# A minibinder for a Sporosarcina globispora glutaredoxin domain

The target is a glutaredoxin domain-containing protein from Sporosarcina globispora.

Target sequence: MKMYTKTVCPKCMVAKSFFDNNDILYEAINLDQNESARDELVSKGFMAAPIVEFEGKYYTNMNEFQELVDQLS

Starting binder: GEDEDEDEDEIEKAWRKIEKLLEELAEVAKKRGNERLYDFVKRFLEKTEAIARYADDDDRREEVIEWLKEAEEALKEFLEFLKKKKR

Co-folded model of the target and the binder:
Amino acid sequence: MKMYTKTVCPKCMVAKSFFDNNDILYEAINLDQNESARDELVSKGFMAAPIVEFEGKYYTNMNEFQELVDQLS
Amino acid sequence: GEDEDEDEDEIEKAWRKIEKLLEELAEVAKKRGNERLYDFVKRFLEKTEAIARYADDDDRREEVIEWLKEAEEALKEFLEFLKKKKR
Repeated sequence: MKMYTKTVCPKCMVAKSFFDNNDILYEAINLDQNESARDELVSKGFMAAPIVEFEGKYYTNMNEFQELVDQLS
Repeated sequence: GEDEDEDEDEIEKAWRKIEKLLEELAEVAKKRGNERLYDFVKRFLEKTEAIARYADDDDRREEVIEWLKEAEEALKEFLEFLKKKKR
């Protein structure tokens, strides 16, 4: 599972806490430090962090994050 | 508040709401024995204080306002989400 973040991102801080509290492992990828990942997400129409990718699907809000946690737990 | 300095009033209002939301999150963490959530509250408060210091820089004031509004929304959403979960 990958979480795409930005350096200055309050919603990213919340998302990280949410997955950490549910003991879900993820790789954090900072889009401000990874131009190729940023370009790929922009080409797919994603404009705002946080974005979670799992098994080729993308999740962008707390309800979707909860659904993913429920699937993995 | 006064409308004489709208930007300063808006920053102060957002900061107060964030502080209150963080206090509510800390209370939830304490009642549930969730140390990781309590650590999150401490880190978020430290970040908010650091960001608020940039409000004295006229060139960065708009960025501070945007961050504080996004933080308020994120914390409200998180708190509401946690309250729906009784654990």

All structures and changes in binding described here are predictions, not measurements.

## Helix 2 and the target's M13, D20 and D23

Once R43→E is introduced, the binder is predicted to be neither tighter nor weaker. Either side chain on helix 2 only grazes the target's M13, which probably explains why reversing the charge matters so little. The starting binder remains the parent sequence.

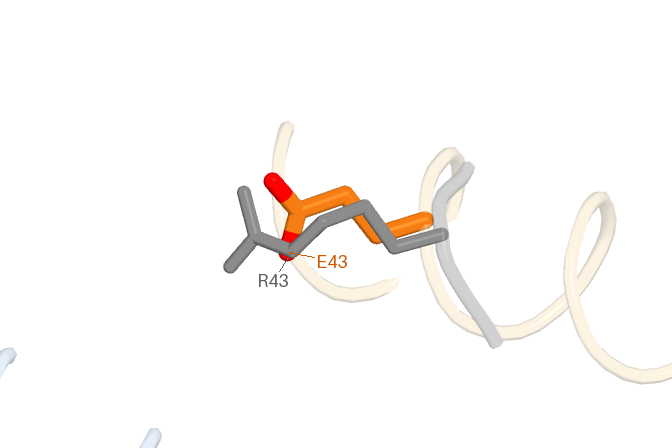
R43→E, with no target residue near enough to draw; in close-ups the old side chain is gray, the new one orange and target residues blue. These views use one predicted model apiece and draw its polar contacts as dashes; the text follows the consensus of the predictions, so the two can differ.

For the K47→M + E70→Y variant, predicted affinity declines. On helix 2, M47 keeps the lysine's contact with the target's M13 and adds P10. On helix 3, E70 lies against the target's P10, whereas Y70 rests on K11. These contacts do not explain the decline, and neither swap is kept.

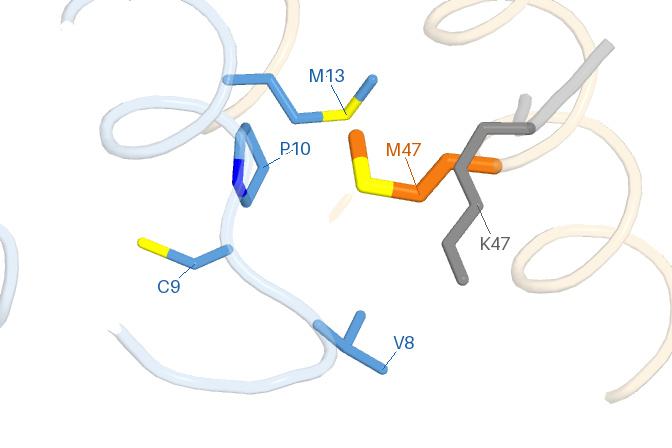
K47→M beside the target's V8, C9, P10 and M13.

In a word, the prediction for R36→S is worse. The binder's R36 forms a salt bridge with the target's D23 and a hydrogen bond to the backbone of D20. Serine, short and uncharged, loses both and just brushes N21, suggesting that arginine's reach and charge are useful here.

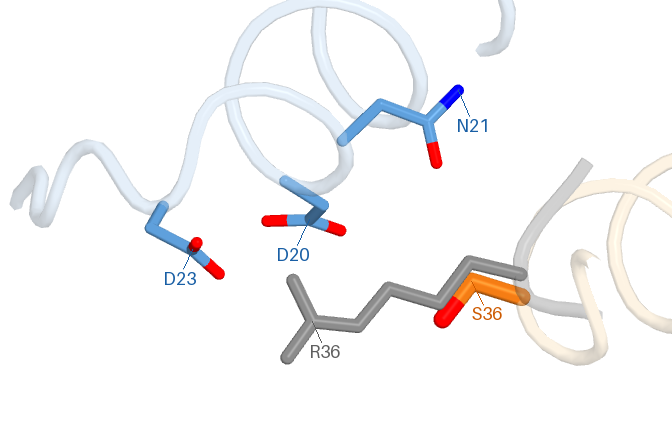
R36→S with the target's D20, N21 and D23.

With R36→N + A74→G, modelled binding stays about the same. N36 also gives up the arginine's bonds, and G74 on helix 3 loosens alanine's contact with the target's K11. However, the binder's E70 gains a salt bridge to K11, which may offset the loss. The parent sequence stands.

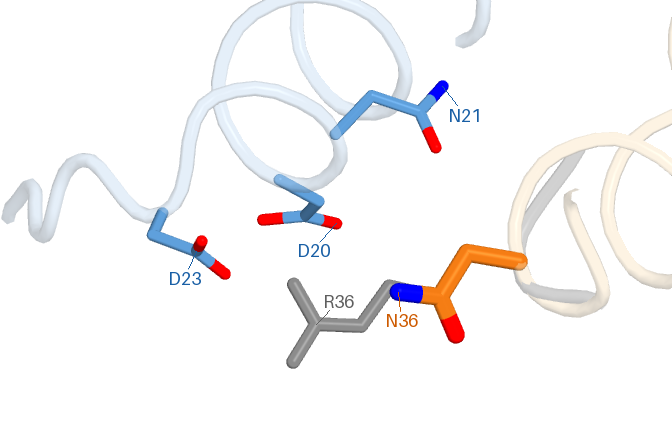
R36→N near the target's D20, N21 and D23.

For R36→H + E77→A, computed affinity falls. H36 finds no lasting partner on the target. A77 on helix 3 still meets the target's M62, but the binder's F81 no longer does. Losing the arginine is a plausible cause, though either swap could contribute, and both are dropped.

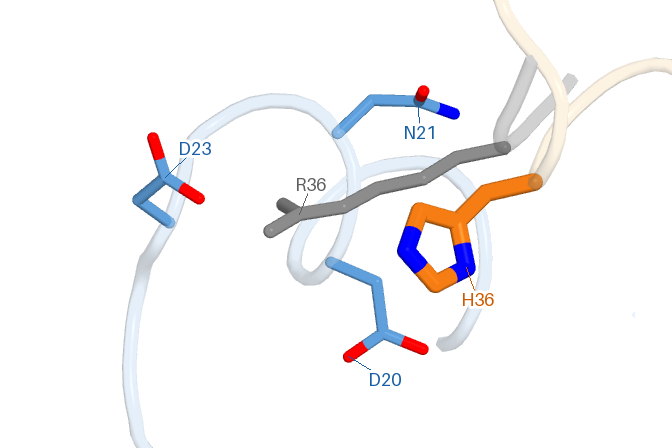
R36→H and the target's D20, N21 and D23.

## Around the target's P10 and M62

The one-word forecast for A71→V is worse. Both residues on helix 3 sit against the target's P10. With valine, the binder's F44 loses P10 and F40 loses M13, although R36 gains contact with the target's N21. The branched side chain seems to crowd a close fit, so alanine stays.

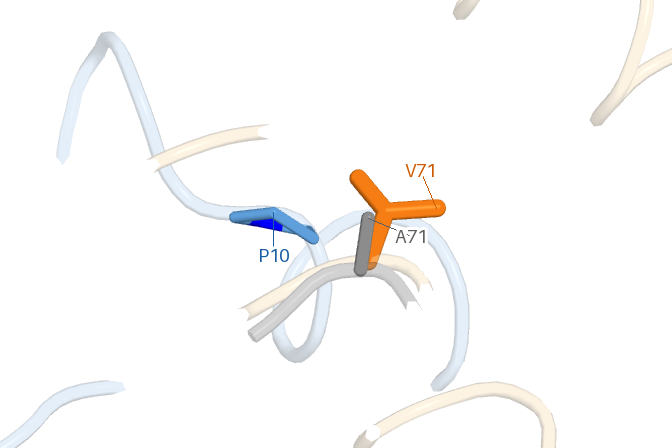
A71→V against the target's P10.

Once F44→M + E70→Y is introduced, the binder is predicted to be weaker. M44 on helix 2 still covers the target's P10 and M13, and Y70 keeps the contact with P10. The binder's A74 also reaches P10, and its E77 forms a salt bridge with K11. The contacts give no clear reason for the setback, though both designs containing Y70 fare worse than the parent sequence.

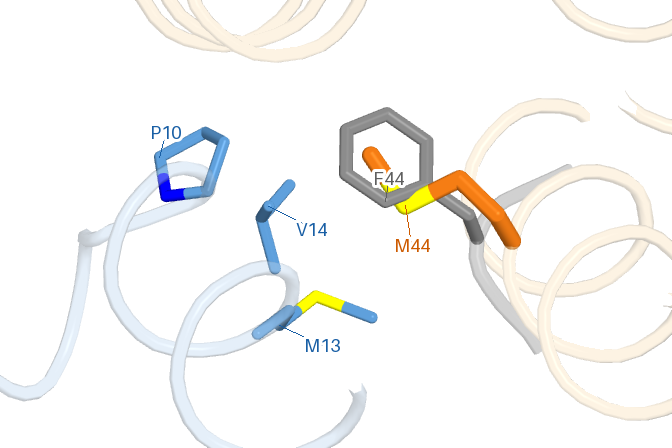
F44→M with the target's P10, M13 and V14.

For the W67→Y + F81→M variant, predicted affinity improves. Both sites are on helix 3. Y67 covers the target's V8 and P10, as tryptophan does. M81 retains the target's M62 and Q66 but lets go of F18, and the binder's F78 loses M62. A smaller ring or a more flexible chain may fit more comfortably, but the contacts do not show which swap helps. This design becomes the parent sequence.

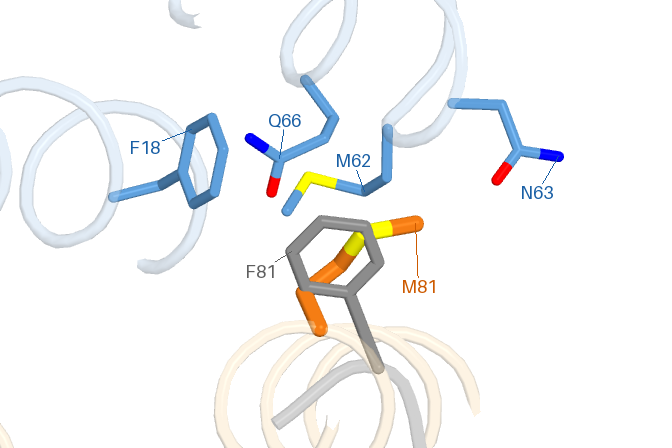
F81→M among the target's F18, M62, N63 and Q66.

Summed up, F40→V + K47→F is predicted to be far worse. F40 on helix 2 spans the target's M13, V14 and S17, while valine reaches only S17. F47 extends from M13 to the target's V8 and P10, and the binder's F44 picks up V14, yet these additions do not rescue the design. Exposing the hydrophobic patch beneath F40 is a likely cost, although the bulk of F47 could also be responsible.

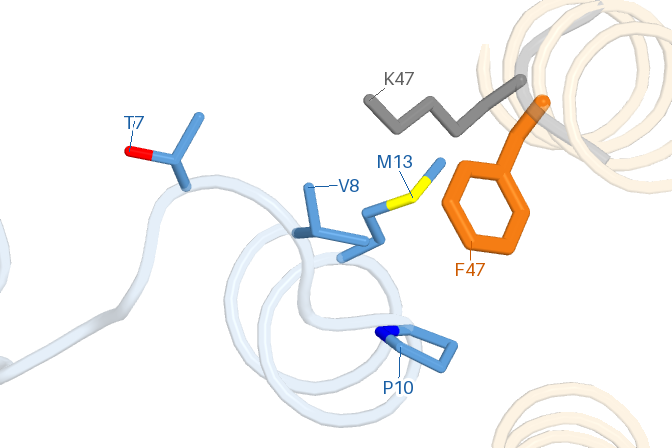
K47→F beside the target's T7, V8, P10 and M13.

With R61→Q + K85→A in place, the binder is expected to be neither tighter nor weaker. Position 61 on helix 3 has no persistent target contact either way, and the loop residue K85 gives up only a glancing touch with the target's Q66. Both appear peripheral, and the parent sequence is unchanged.

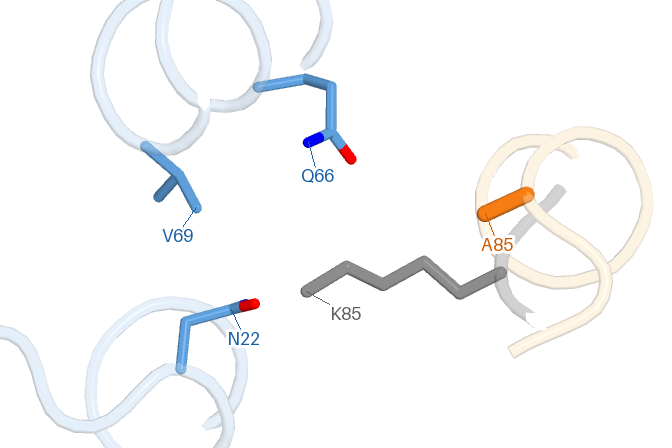
K85→A near the target's N22, Q66 and V69.

## Helix 3, from the target's V8 to F18

For the F78→Y variant, modelled affinity rises. The ring on helix 3 still lies against the target's V14, S17 and F18, and tyrosine adds hydrogen bonds to the side chain and backbone of S17. Its hydroxyl appears well suited to a polar spot beside a hydrophobic surface. Y78 joins the parent sequence.

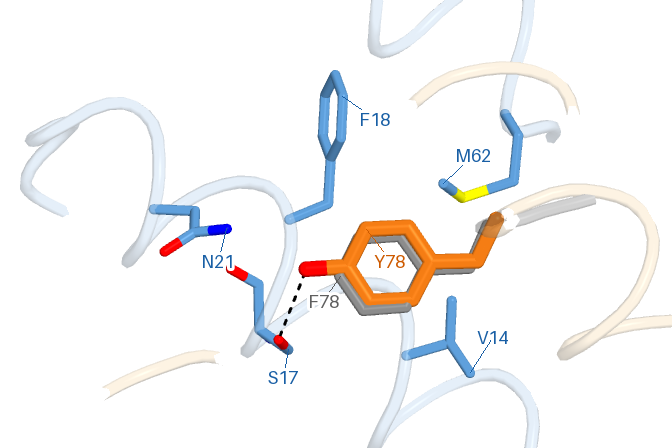
F78→Y with the target's V14, S17, F18, N21 and M62.

In a word, Y67→F + L82→W is predicted to be neutral. F67 covers the target's V8 and P10 just as tyrosine does, hinting that the hydroxyl is dispensable here. W82 on helix 3 settles against the target's N21, which leucine only skims, and Y78 gains a hydrogen bond to the backbone of the target's F18. With no clear benefit, neither swap is carried forward.

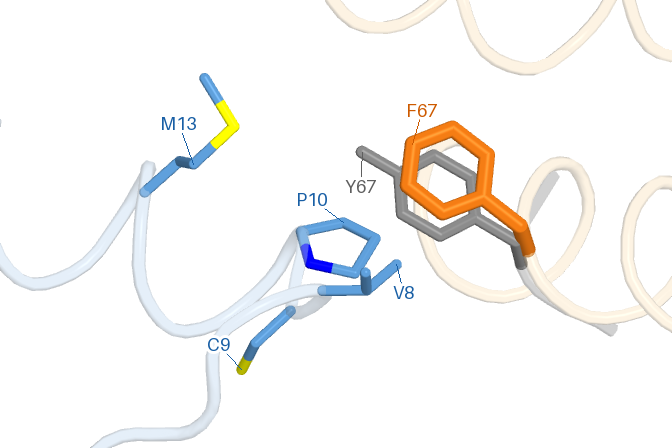
Y67→F beside the target's V8, C9, P10 and M13.

Once E70→D + M81→F is introduced, predicted binding weakens. In the current parent sequence E70 lies along the target's K11, whereas the shorter D70 sits against P10. F81 meets the target's F18, M62 and Q66, as M81 now does. The binder's A74 trades V14 for P10, while Y78 gains M62 but loses its hydrogen bond to the S17 backbone. This rearrangement may be the cost, but it cannot be assigned to one swap.

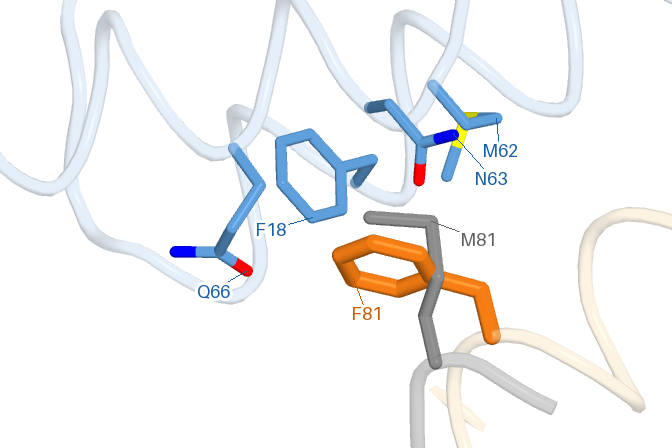
M81→F among the target's F18, M62, N63 and Q66.

For L37→I + Y67→L, computed affinity declines sharply. On helix 2, position 37 exchanges a faint contact with the target's S17 for a firmer one with N21. L67 scarcely reaches the target's V8 and P10, although the binder's I51 picks up V8. Tryptophan, tyrosine and phenylalanine all cover this patch, so the missing ring is a likely cause, though I37 is not ruled out.

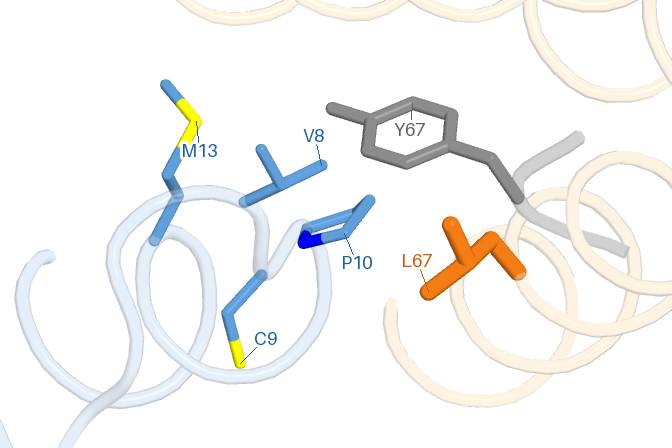
Y67→L with the target's V8, C9, P10 and M13.

The short verdict on Y78→M is worse, as predicted binding goes. Methionine keeps only the target's V14, losing contact with F18 and S17, hydrogen bonds included. The binder's loop residue N34 also loses a hydrogen bond to the target's N21. Together with the phenylalanine comparison, this suggests that both the ring and the hydroxyl are useful, and Y78 stays.

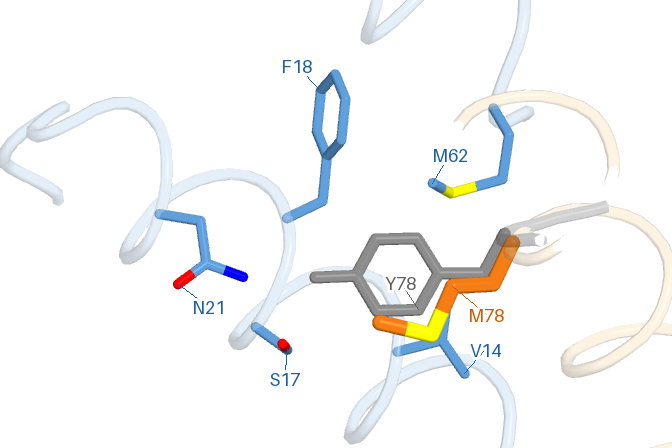
Y78→M beside the target's V14, S17, F18, N21 and M62.

## The target's K11 and neighboring hydrophobic patch

With A74→G + E80→P, the binder is predicted to become tighter. G74 withdraws from the target's K11 and V14, while the binder's E70 forms a salt bridge with K11, E73 comes against K11 and F44 reaches V14. The same salt bridge appears in the earlier G74 design, so removing the methyl group may make room for it. Position 80 on helix 3 has no lasting target contact either way, but proline could alter the helix, so the credit cannot be divided. Both swaps enter the parent sequence.

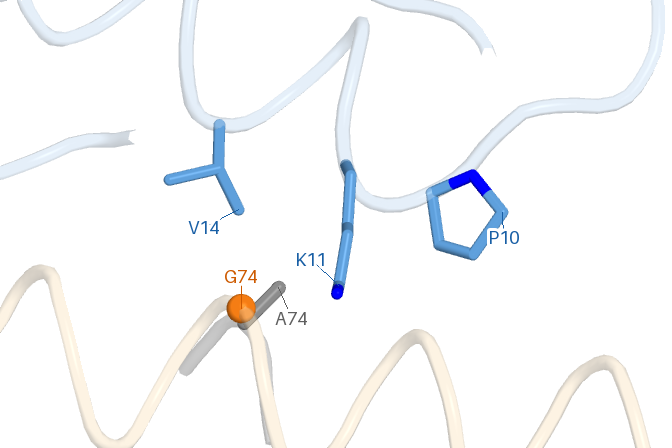
A74→G near the target's P10, K11 and V14.

For the F40→Y + F44→L variant, the predicted outcome is far worse. In the parent sequence, these phenylalanines together cover the target's P10, M13, V14 and S17. The variant cannot be placed on the target reliably, so its contacts are unknown. Burying a hydroxyl at 40 or removing the ring at 44 could each disturb the fit, and neither swap is kept.

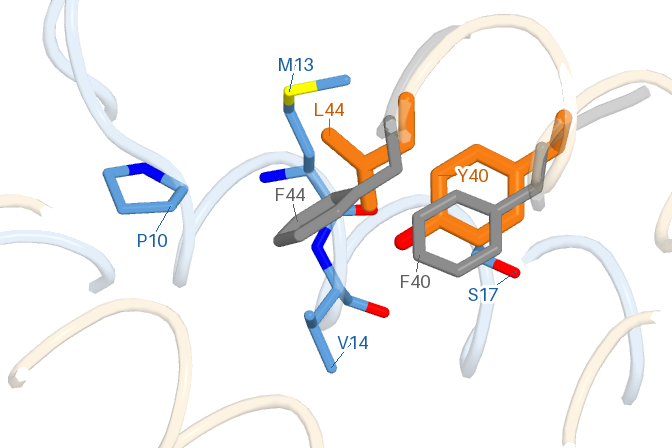
F40→Y + F44→L laid onto the parent sequence's pose, with the target's P10, M13, V14 and S17.

## The resulting interface

The best design carries W67→Y + A74→G + F78→Y + E80→P + F81→M. It is predicted to bind far better than the starting binder, with a confidently modelled interface.

Final binder: GEDEDEDEDEIEKAWRKIEKLLEELAEVAKKRGNERLYDFVKRFLEKTEAIARYADDDDRREEVIEYLKEAEEGLKEYLPMLKKKKR

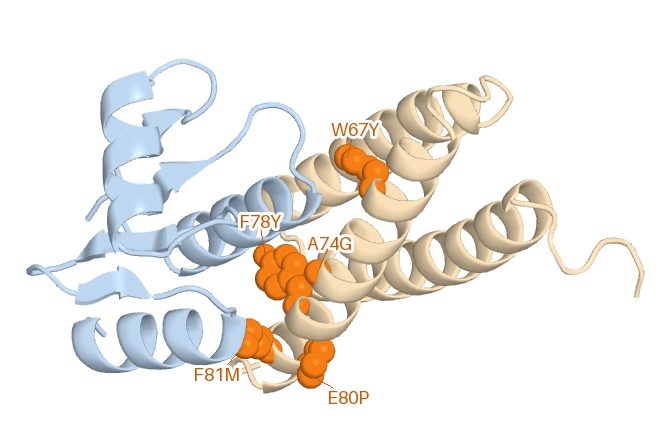
The whole final complex, with the target pale blue, the binder pale orange and side chains that differ from the start as orange spheres.

The predictions favor aromatic cover for the target's hydrophobic surface: the binder's F40 and F44 over P10, M13 and V14, and tyrosine or phenylalanine at 67 over V8 and P10. Binder position 78 does best with tyrosine, which combines that cover with hydrogen bonds around the target's S17. Methionine at 81 suits the target's F18, M62 and Q66, though it is tested only alongside other swaps.

Around this core, the models favor long charged side chains on the binder: R36 for the target's D20 and D23, and E70 and E73 for its K11. They also favor small residues, with alanine at 71 and glycine at 74, the latter improving predicted binding only in company with P80.

The predictions argue against valine at binder position 71, methionine at 78 and serine at 36. On the less direct evidence of paired swaps, they also discourage replacing F40, F44 or E70, or removing the ring at 67. The swaps tried at 43, 61 and 85 make little predicted difference.